Interviewer: What chemical problem does this site pose?

Designer: The target is a MarR family transcriptional regulator. The site is a helical stretch where lysines sit beside small nonpolar residues, followed by a glycine-rich turn and a leucine. A binder has to accommodate positive charge, greasy surface and exposed backbone close together. All the structures and outcomes here are computed, and none is measured.

Interviewer: The target sequence is: MDAEGNEKTMESLLRLDQQICFALYGAAHAFTRAYKPLLDPIGLTYPQYLVMMALWEKETSTVKALGEMLGLDSGTLSPLLKRLEHAGLITRKRGTVDERQVLVALTPKGADLKKEGVKIMAAIGGATGCGLEELAQLRDQVNALKEGLSRP

The starting design, a 94-residue minibinder, is: SYKKAIAEVEIKSKNDTVIIDVELELLGSDGDLLAVYVKNKKEIEIDGKKLNIQLFIIRDDDGSLEIFLNQLRKKPGQKPKKLKATILKAKFVN

A model of the two together, with the target as the first chain:
Amino acid sequence: MDAEGNEKTMESLLRLDQQICFALYGAAHAFTRAYKPLLDPIGLTYPQYLVMMALWEKETSTVKALGEMLGLDSGTLSPLLKRLEHAGLITRKRGTVDERQVLVALTPKGADLKKEGVKIMAAIGGATGCGLEELAQLRDQVNALKEGLSRP
Amino acid sequence: SYKKAIAEVEIKSKNDTVIIDVELELLGSDGDLLAVYVKNKKEIEIDGKKLNIQLFIIRDDDGSLEIFLNQLRKKPGQKPKKLKATILKAKFVN
């Protein structure tokens, strides 16, 4: 029975509006669109912004560690880092101890941009119409779902 | 370092103005950069309608202040009113 007291059938359950996976798919795209006008003034795409957020936490990391944190492989991450370096926001160089590692560090310009990121975080809340506590609870639920899907 | 702020905030629509006093608590900081917010939703009345809002104030490292107003939806798909928030006074408290 659904909330209206109707009997659920297999055919009614196979609708797009009944699928959590499609809801999450749509929400991800909606966030990308909502971030674009906020990020355009600082010259970042949404994936680049996520990379910058990771670096604002640590200032320096390896490409491998960033990829693990963001869930991105090197083929996806490398072009993002190249563009951020070209914009003067990060540097990349090979490690002196392990030359297979590529170290990524914020420049002063990249570090200084964190204050704009804080303002964007505040502004995106207005686009959702959700309070910060509601968004945090939703994030935790989505992360729990993601962890469950990743178990062997 | 600061843990909260007390602020007087002006909220304007096209046809109405409301002034509220709010207590904001620490959301986060980084050096001199400070973010404070009204944690619980705040009800205001403007244009004869009750609205729930959340406010954020960002204090930049030069002491400048910027305010962000988030209108909380009551129903899915509810469209927000056009509102502008302005800080009239703010005091940051340890």
């Amino acid at each position: 029975m659904d909330a209206e007291g109707n009997e659920k059938t297999m055919e009614s359950l196979l609708r797009l509006d009944q699928q959590i996976c499609f809801a999450l798919y749509g929400a991800a795209h909606a966030f990308t669109r909502a971030y674009k006008p906020l990020l355009d003034p600082i010259g970042l795409t949404y994936p680049q912004y996520l990379v910058m957020m990771a670096l604002w936490e640590k200032e320096t990391s390896t490409v491998k560690a960033l990829g693990e944190m963001l869930g991105l492989d090197s083929g996806t991450l490398s072009p993002l880092l190249k563009r951020l370096e070209h914009a003067g926001l990060i540097t990349r160089k090979r490690g002196t101890v392990d030359e297979r590692q590529v170290l990524v560090a914020l420049t002063p310009k990249g570090a200084d941009l964190k204050k704009e990121g804080v303002k964007i975080m505040a502004a995106i809340g207005g686009a959702t119409g959700c309070g910060l506590e509601e968004l945090a609870q939703l994030r935790d639920q989505v992360n729990a779902l993601k962890e469950g899907l990743s178990r062997p | 370092s600061y843990k909260k702020a007390i602020a007087e905030v002006e909220i304007k629509s096209k046809n109405d103005t409301v002034i509220i006093d709010v207590e904001l608590e620490l959301l986060g900081s980084d050096g001199d950069l400070l973010a404070v917010y009204v944690k619980n939703k705040k009800e205001i009345e403007i244009d004869g309608k009750k609205l729930n809002i959340q406010l954020f104030i960002i204090r930049d490292d030069d002491g400048s202040l910027e305010i962000f107003l988030n209108q909380l939806r009551k129903k899915p798909g509810q469209k927000p009113k056009k509102l502008k928030a302005t800080i009239l006074k703010a005091k940051f408290v340890n």

How do they meet?

Designer: The binder lays a sheet against the helix. Its acidic side chains face target K114, K115 and K119, its nonpolar ones cover target V118, A122 and L132, and N70 and R73 hydrogen-bond to the backbone around the turn. Each variant is compared with the parent, the best design up to that point.

Interviewer: What does the swap E66D do, in the binder's sixth strand?

Designer: The model finds it about as likely to bind, so the parent stays. The shorter acid still forms a salt bridge with target K119, which suggests some freedom in length here.

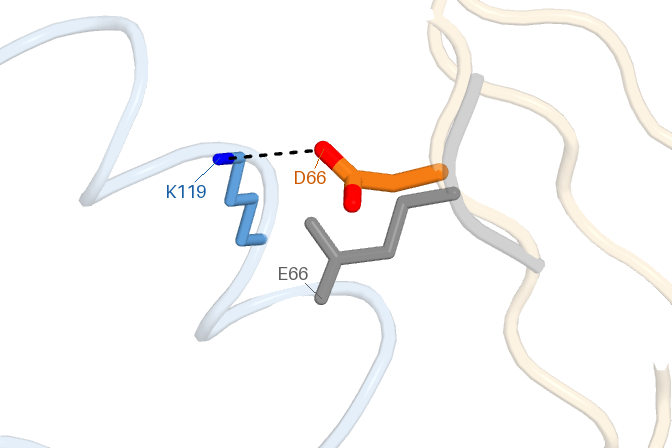
E66D beside target K119, with the old side chain gray, the new one orange and target residues blue. Here and below, any dashes link polar atoms that lie close in one sampled model; a bond that most other predictions lack is treated as absent in the text.

Interviewer: And F56A with Q71R?

Designer: That variant is far less likely to bind, by the model, and is dropped. F56, in the fifth strand, rests against target A122 and L132, while Q71 only grazes target G129. The variant has no reliable placement on the target. Alanine may leave a hollow in the nonpolar contact, but the arginine could also be responsible.

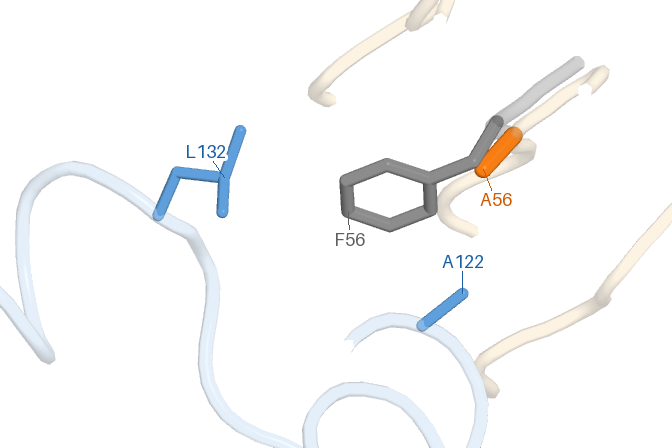
F56A with target A122 and L132.

Interviewer: What about L33K, in the third strand?

Designer: By the model it is more likely to bind, and it becomes the parent. The leucine lies against target K115 and V118, whereas the lysine makes no lasting contact. Binder L34 takes over that patch, and V38 replaces Y37 against target L132, although Q54 loses a hydrogen bond and D60 its bridge to target K119. Neighbors in a strand point opposite ways, so I infer that the strand resettles, with the lysine turned toward water.

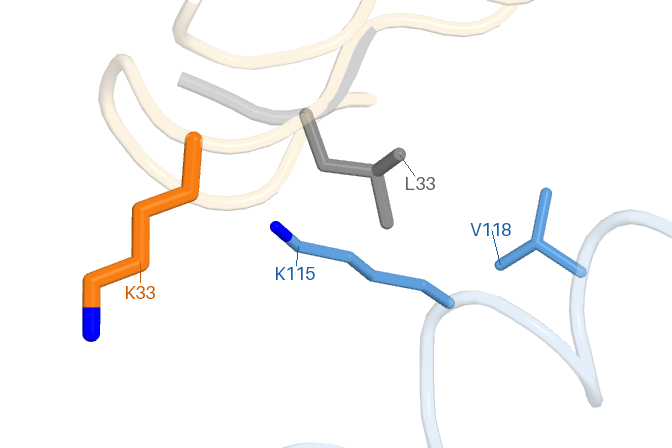
L33K with target K115 and V118.

Interviewer: How do L27F and N40H fare together?

Designer: The prediction makes them less likely to bind, and neither is kept. Position 27, in the second strand, touches target L132 with either side chain. In a loop, N40 contacts target G131 and L132 and hydrogen-bonds to the latter's backbone, while histidine only brushes L132. Binder V38 also leaves that leucine. Lost bonding or crowding by the rings could explain it, and the swaps can't be separated.

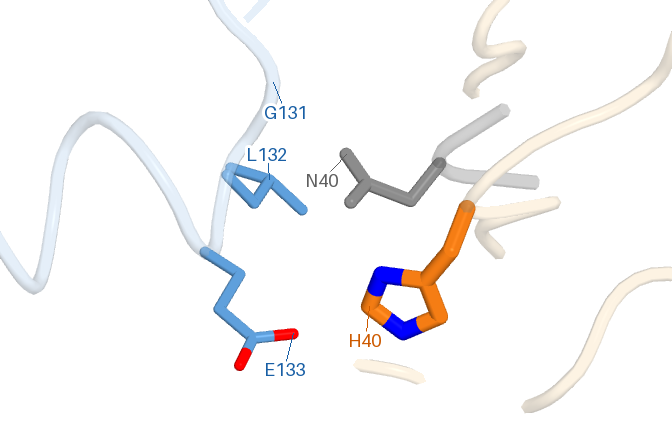
N40H with target G131, L132 and E133.

Interviewer: What happens with V36K?

Designer: The model rates it far less likely to bind, so it is discarded. This third-strand valine only skims target V118 and M121, yet with lysine the complex has no dependable arrangement. Perhaps a charge is poorly tolerated so near nonpolar surface, or the strand needs valine's preference for sheets.

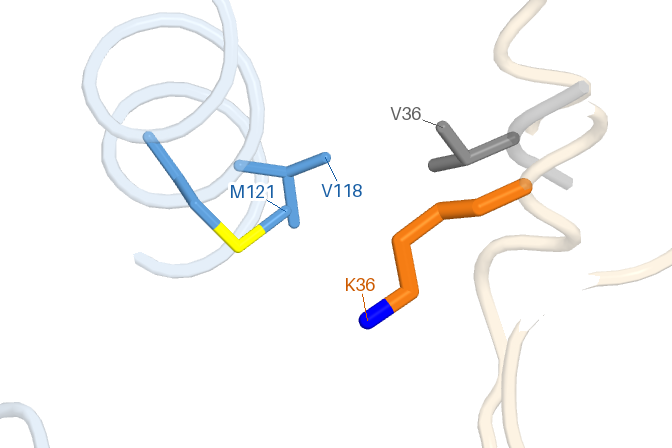
V36K with target V118 and M121.

Interviewer: And D30A, in the second strand?

Designer: It is less likely to bind, by the model, and D30 stays. Aspartate forms a salt bridge with target K114, and alanine touches that lysine without answering its charge. Since this is a lone swap, it is reasonable evidence that the charge pair helps.

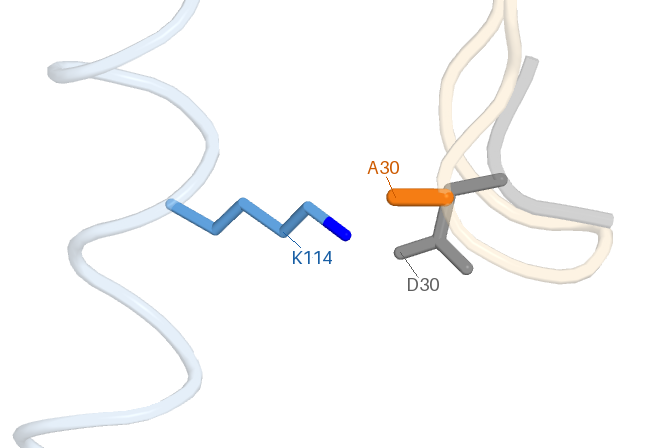
D30A with target K114.

Interviewer: What does L34Q do?

Designer: This variant is more likely to bind in the prediction and takes over as parent. Glutamine keeps the leucine's contacts with target K115 and V118 and adds a hydrogen bond to the backbone of K115. Binder D60 moves its salt bridge from target K115 to K119, and N40 draws back from the turn. The amide plausibly suits a spot where nonpolar surface adjoins an accessible backbone.

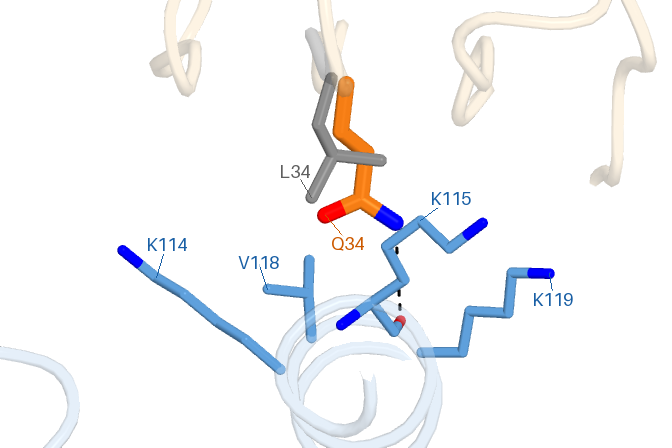
L34Q with target K114, K115, V118 and K119.

Interviewer: What about K33P?

Designer: Binding is far less likely, by the model, so lysine remains. Either residue merely grazes target K115, but binder D30 loses its bridge to target K114, and R73 its hydrogen bond to target A127. Proline lacks the backbone NH that strands pair with, so it may distort the sheet supporting those contacts.

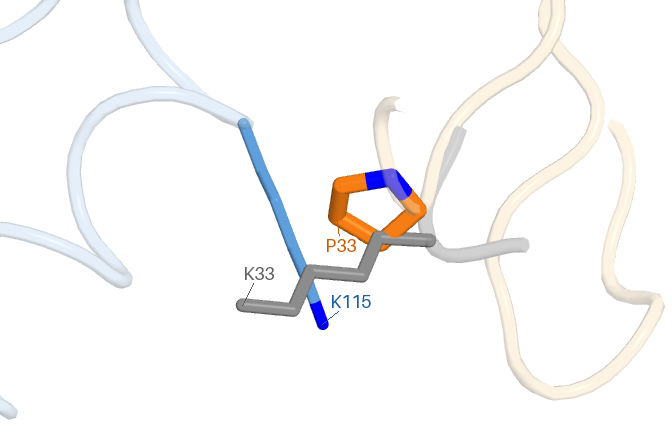
K33P with target K115.

Interviewer: And V38M together with Q54M?

Designer: The model sees about the same likelihood of binding, and the parent stands. M38 touches target L132 as valine does. In the fifth strand, M54 settles against target G131 and L132, which glutamine hardly reaches. However, binder L27 and F56 lose L132, and L72 loses target C130, so the new contacts appear to replace old ones.

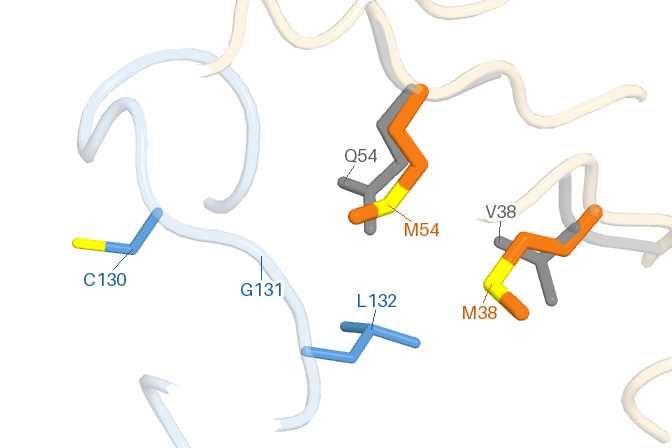
Q54M and V38M with target C130, G131 and L132.

Interviewer: How does D60N with E66Y turn out?

Designer: That pair is less likely to bind, by the model, and is set aside. Both of the parent's acids form salt bridges with target K119. Tyrosine still lies along that lysine, while asparagine only brushes target K115. Leaving K119 without those charge partners is a likely cost, though neither swap is isolated.

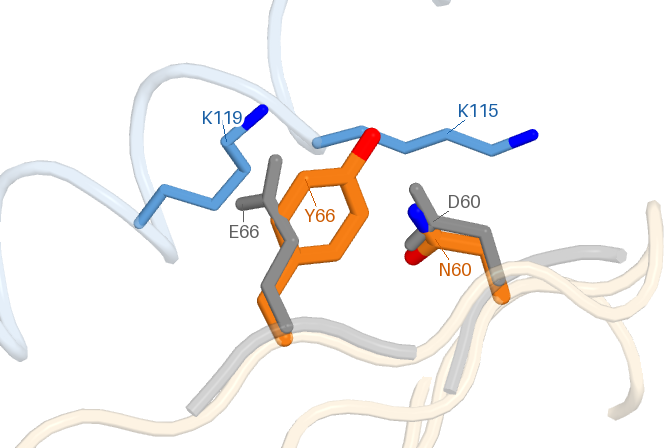
E66Y and D60N with target K115 and K119.

Interviewer: And Q54Y with E66I?

Designer: In the model, this variant is far less likely to bind, and it goes no further. Tyrosine touches target G131 and gains hydrogen bonds to the backbone of target G125 and C130. Isoleucine stays against target K119 but cannot form glutamate's salt bridge. Binder L27, D30 and R73 also lose contacts. Whichever swap is responsible, new hydrogen bonds in one place don't guarantee a better interface overall.

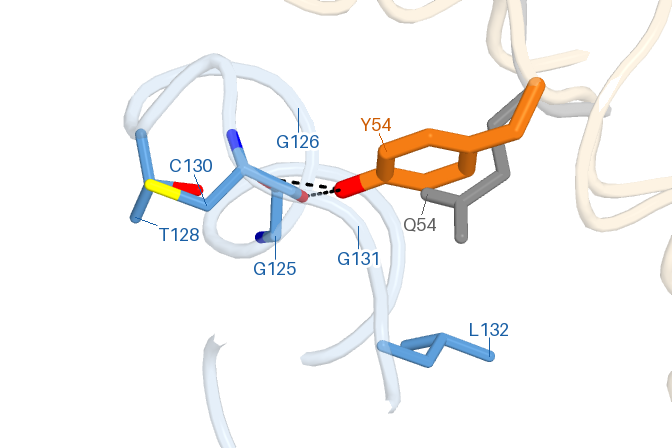
Q54Y with target G125, G126, T128, C130, G131 and L132.

Interviewer: What does Q34I do?

Designer: It leaves the design less likely to bind, by the model, so glutamine stays. Isoleucine still touches target K115 and V118, but the backbone hydrogen bond goes, and binder D60 swings from target K119 back to K115. This resembles the arrangement with leucine and supports a role for the amide.

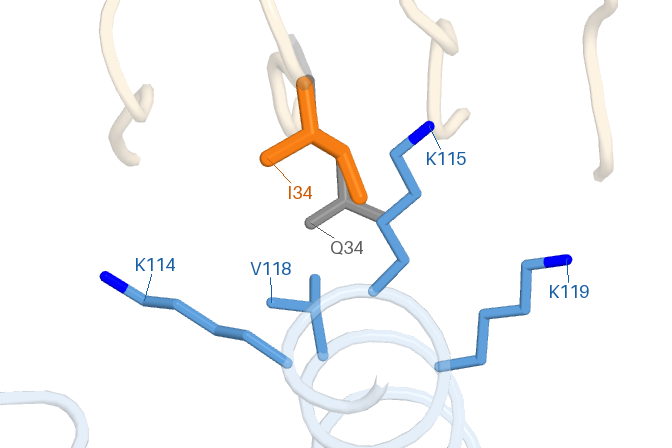
Q34I with target K114, K115, V118 and K119.

Interviewer: What about F68Y, in the sixth strand?

Designer: The predicted chance of binding is essentially unchanged, and F68 is retained. Both rings cover target K119, A122 and A123, so the added hydroxyl seems tolerated without being useful.

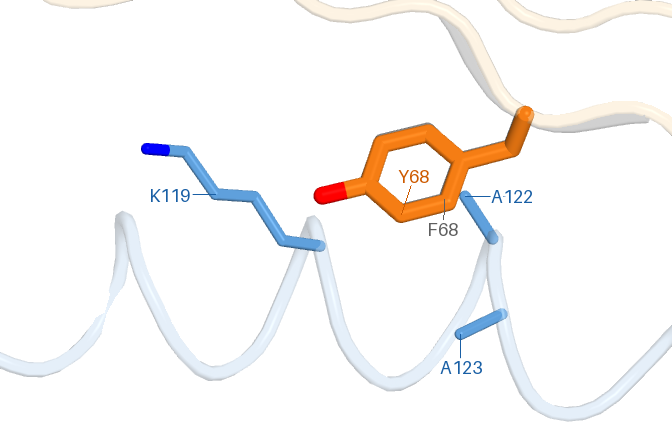
F68Y with target K119, A122 and A123.

Interviewer: And A7S with F56M?

Designer: The model judges this variant more likely to bind, making it the parent. Position 7, in the first strand, has no persistent target contact before or after. Methionine meets target A122 and L132 just as phenylalanine does. Its flexibility might improve the fit, but the contacts don't explain the gain, and the serine may contribute.

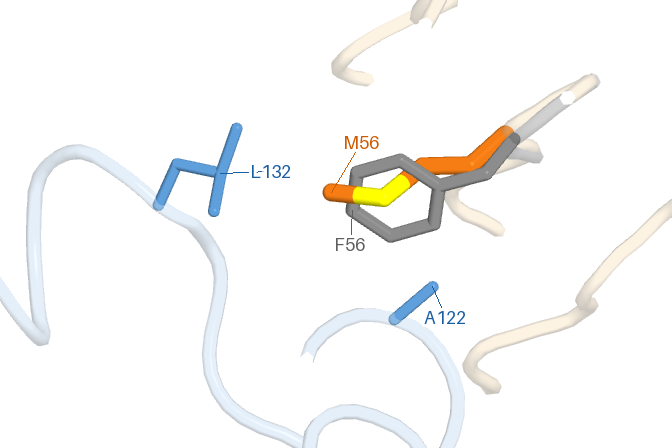
F56M with target A122 and L132.

Interviewer: How does E66D behave in this parent?

Designer: It is about equally likely to bind, by the model, so E66 stays. Aspartate keeps both the side-chain contact and the salt bridge with target K119. Binder N70 gains a hydrogen bond to target G129, with no evident benefit.

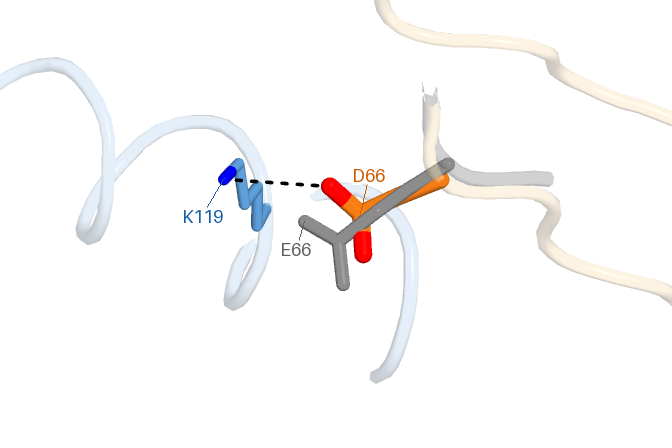
E66D with target K119.

Interviewer: And Q34R?

Designer: By the model, that one is far less likely to bind, and it is rejected. Arginine touches target K115 but gives up the backbone hydrogen bond and the contact with target V118. Binder D60 loses its bridge to target K119, and R73 its bond to target A127. A long positive side chain probably sits badly among the target's lysines.

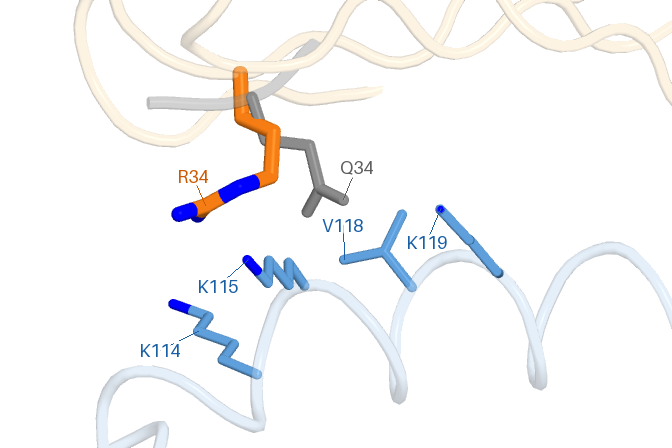
Q34R with target K114, K115, V118 and K119.

Interviewer: Which design comes out best overall?

Designer: The one carrying A7S, L33K, L34Q and F56M. It is far more likely to bind than the starting design, by the model, and its interface is predicted with confidence.

Its sequence is: SYKKAISEVEIKSKNDTVIIDVELELLGSDGDKQAVYVKNKKEIEIDGKKLNIQLMIIRDDDGSLEIFLNQLRKKPGQKPKKLKATILKAKFVN

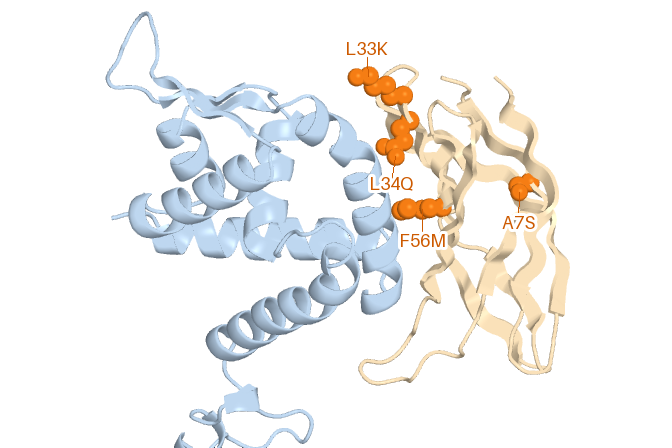
The final complex, with the target pale blue, the binder pale orange and side chains that differ from the start as orange spheres.

Interviewer: So what does this target want from a binder?

Designer: The predictions favor acids facing its lysines: binder D30 for K114, D61 for K115, and D60 and E66 for K119, with aspartate serving equally at 66. They favor glutamine at binder position 34, where it both covers target V118 and bonds to the helix backbone, and lysine over leucine or proline at 33.

Binder L27, M56, I58 and F68 supply the nonpolar cover from target V118 to L132, and tyrosine also fits at 68. Binder N70 and R73 hold the backbone around the turn, although no variant tests them.

The predictions argue against a positive charge at 34 or 36, proline at 33, and removing the acid at 30. With less certainty, because those swaps come in pairs, they also discourage alanine at 56, neutral residues at 60 and 66, and added rings around target L132.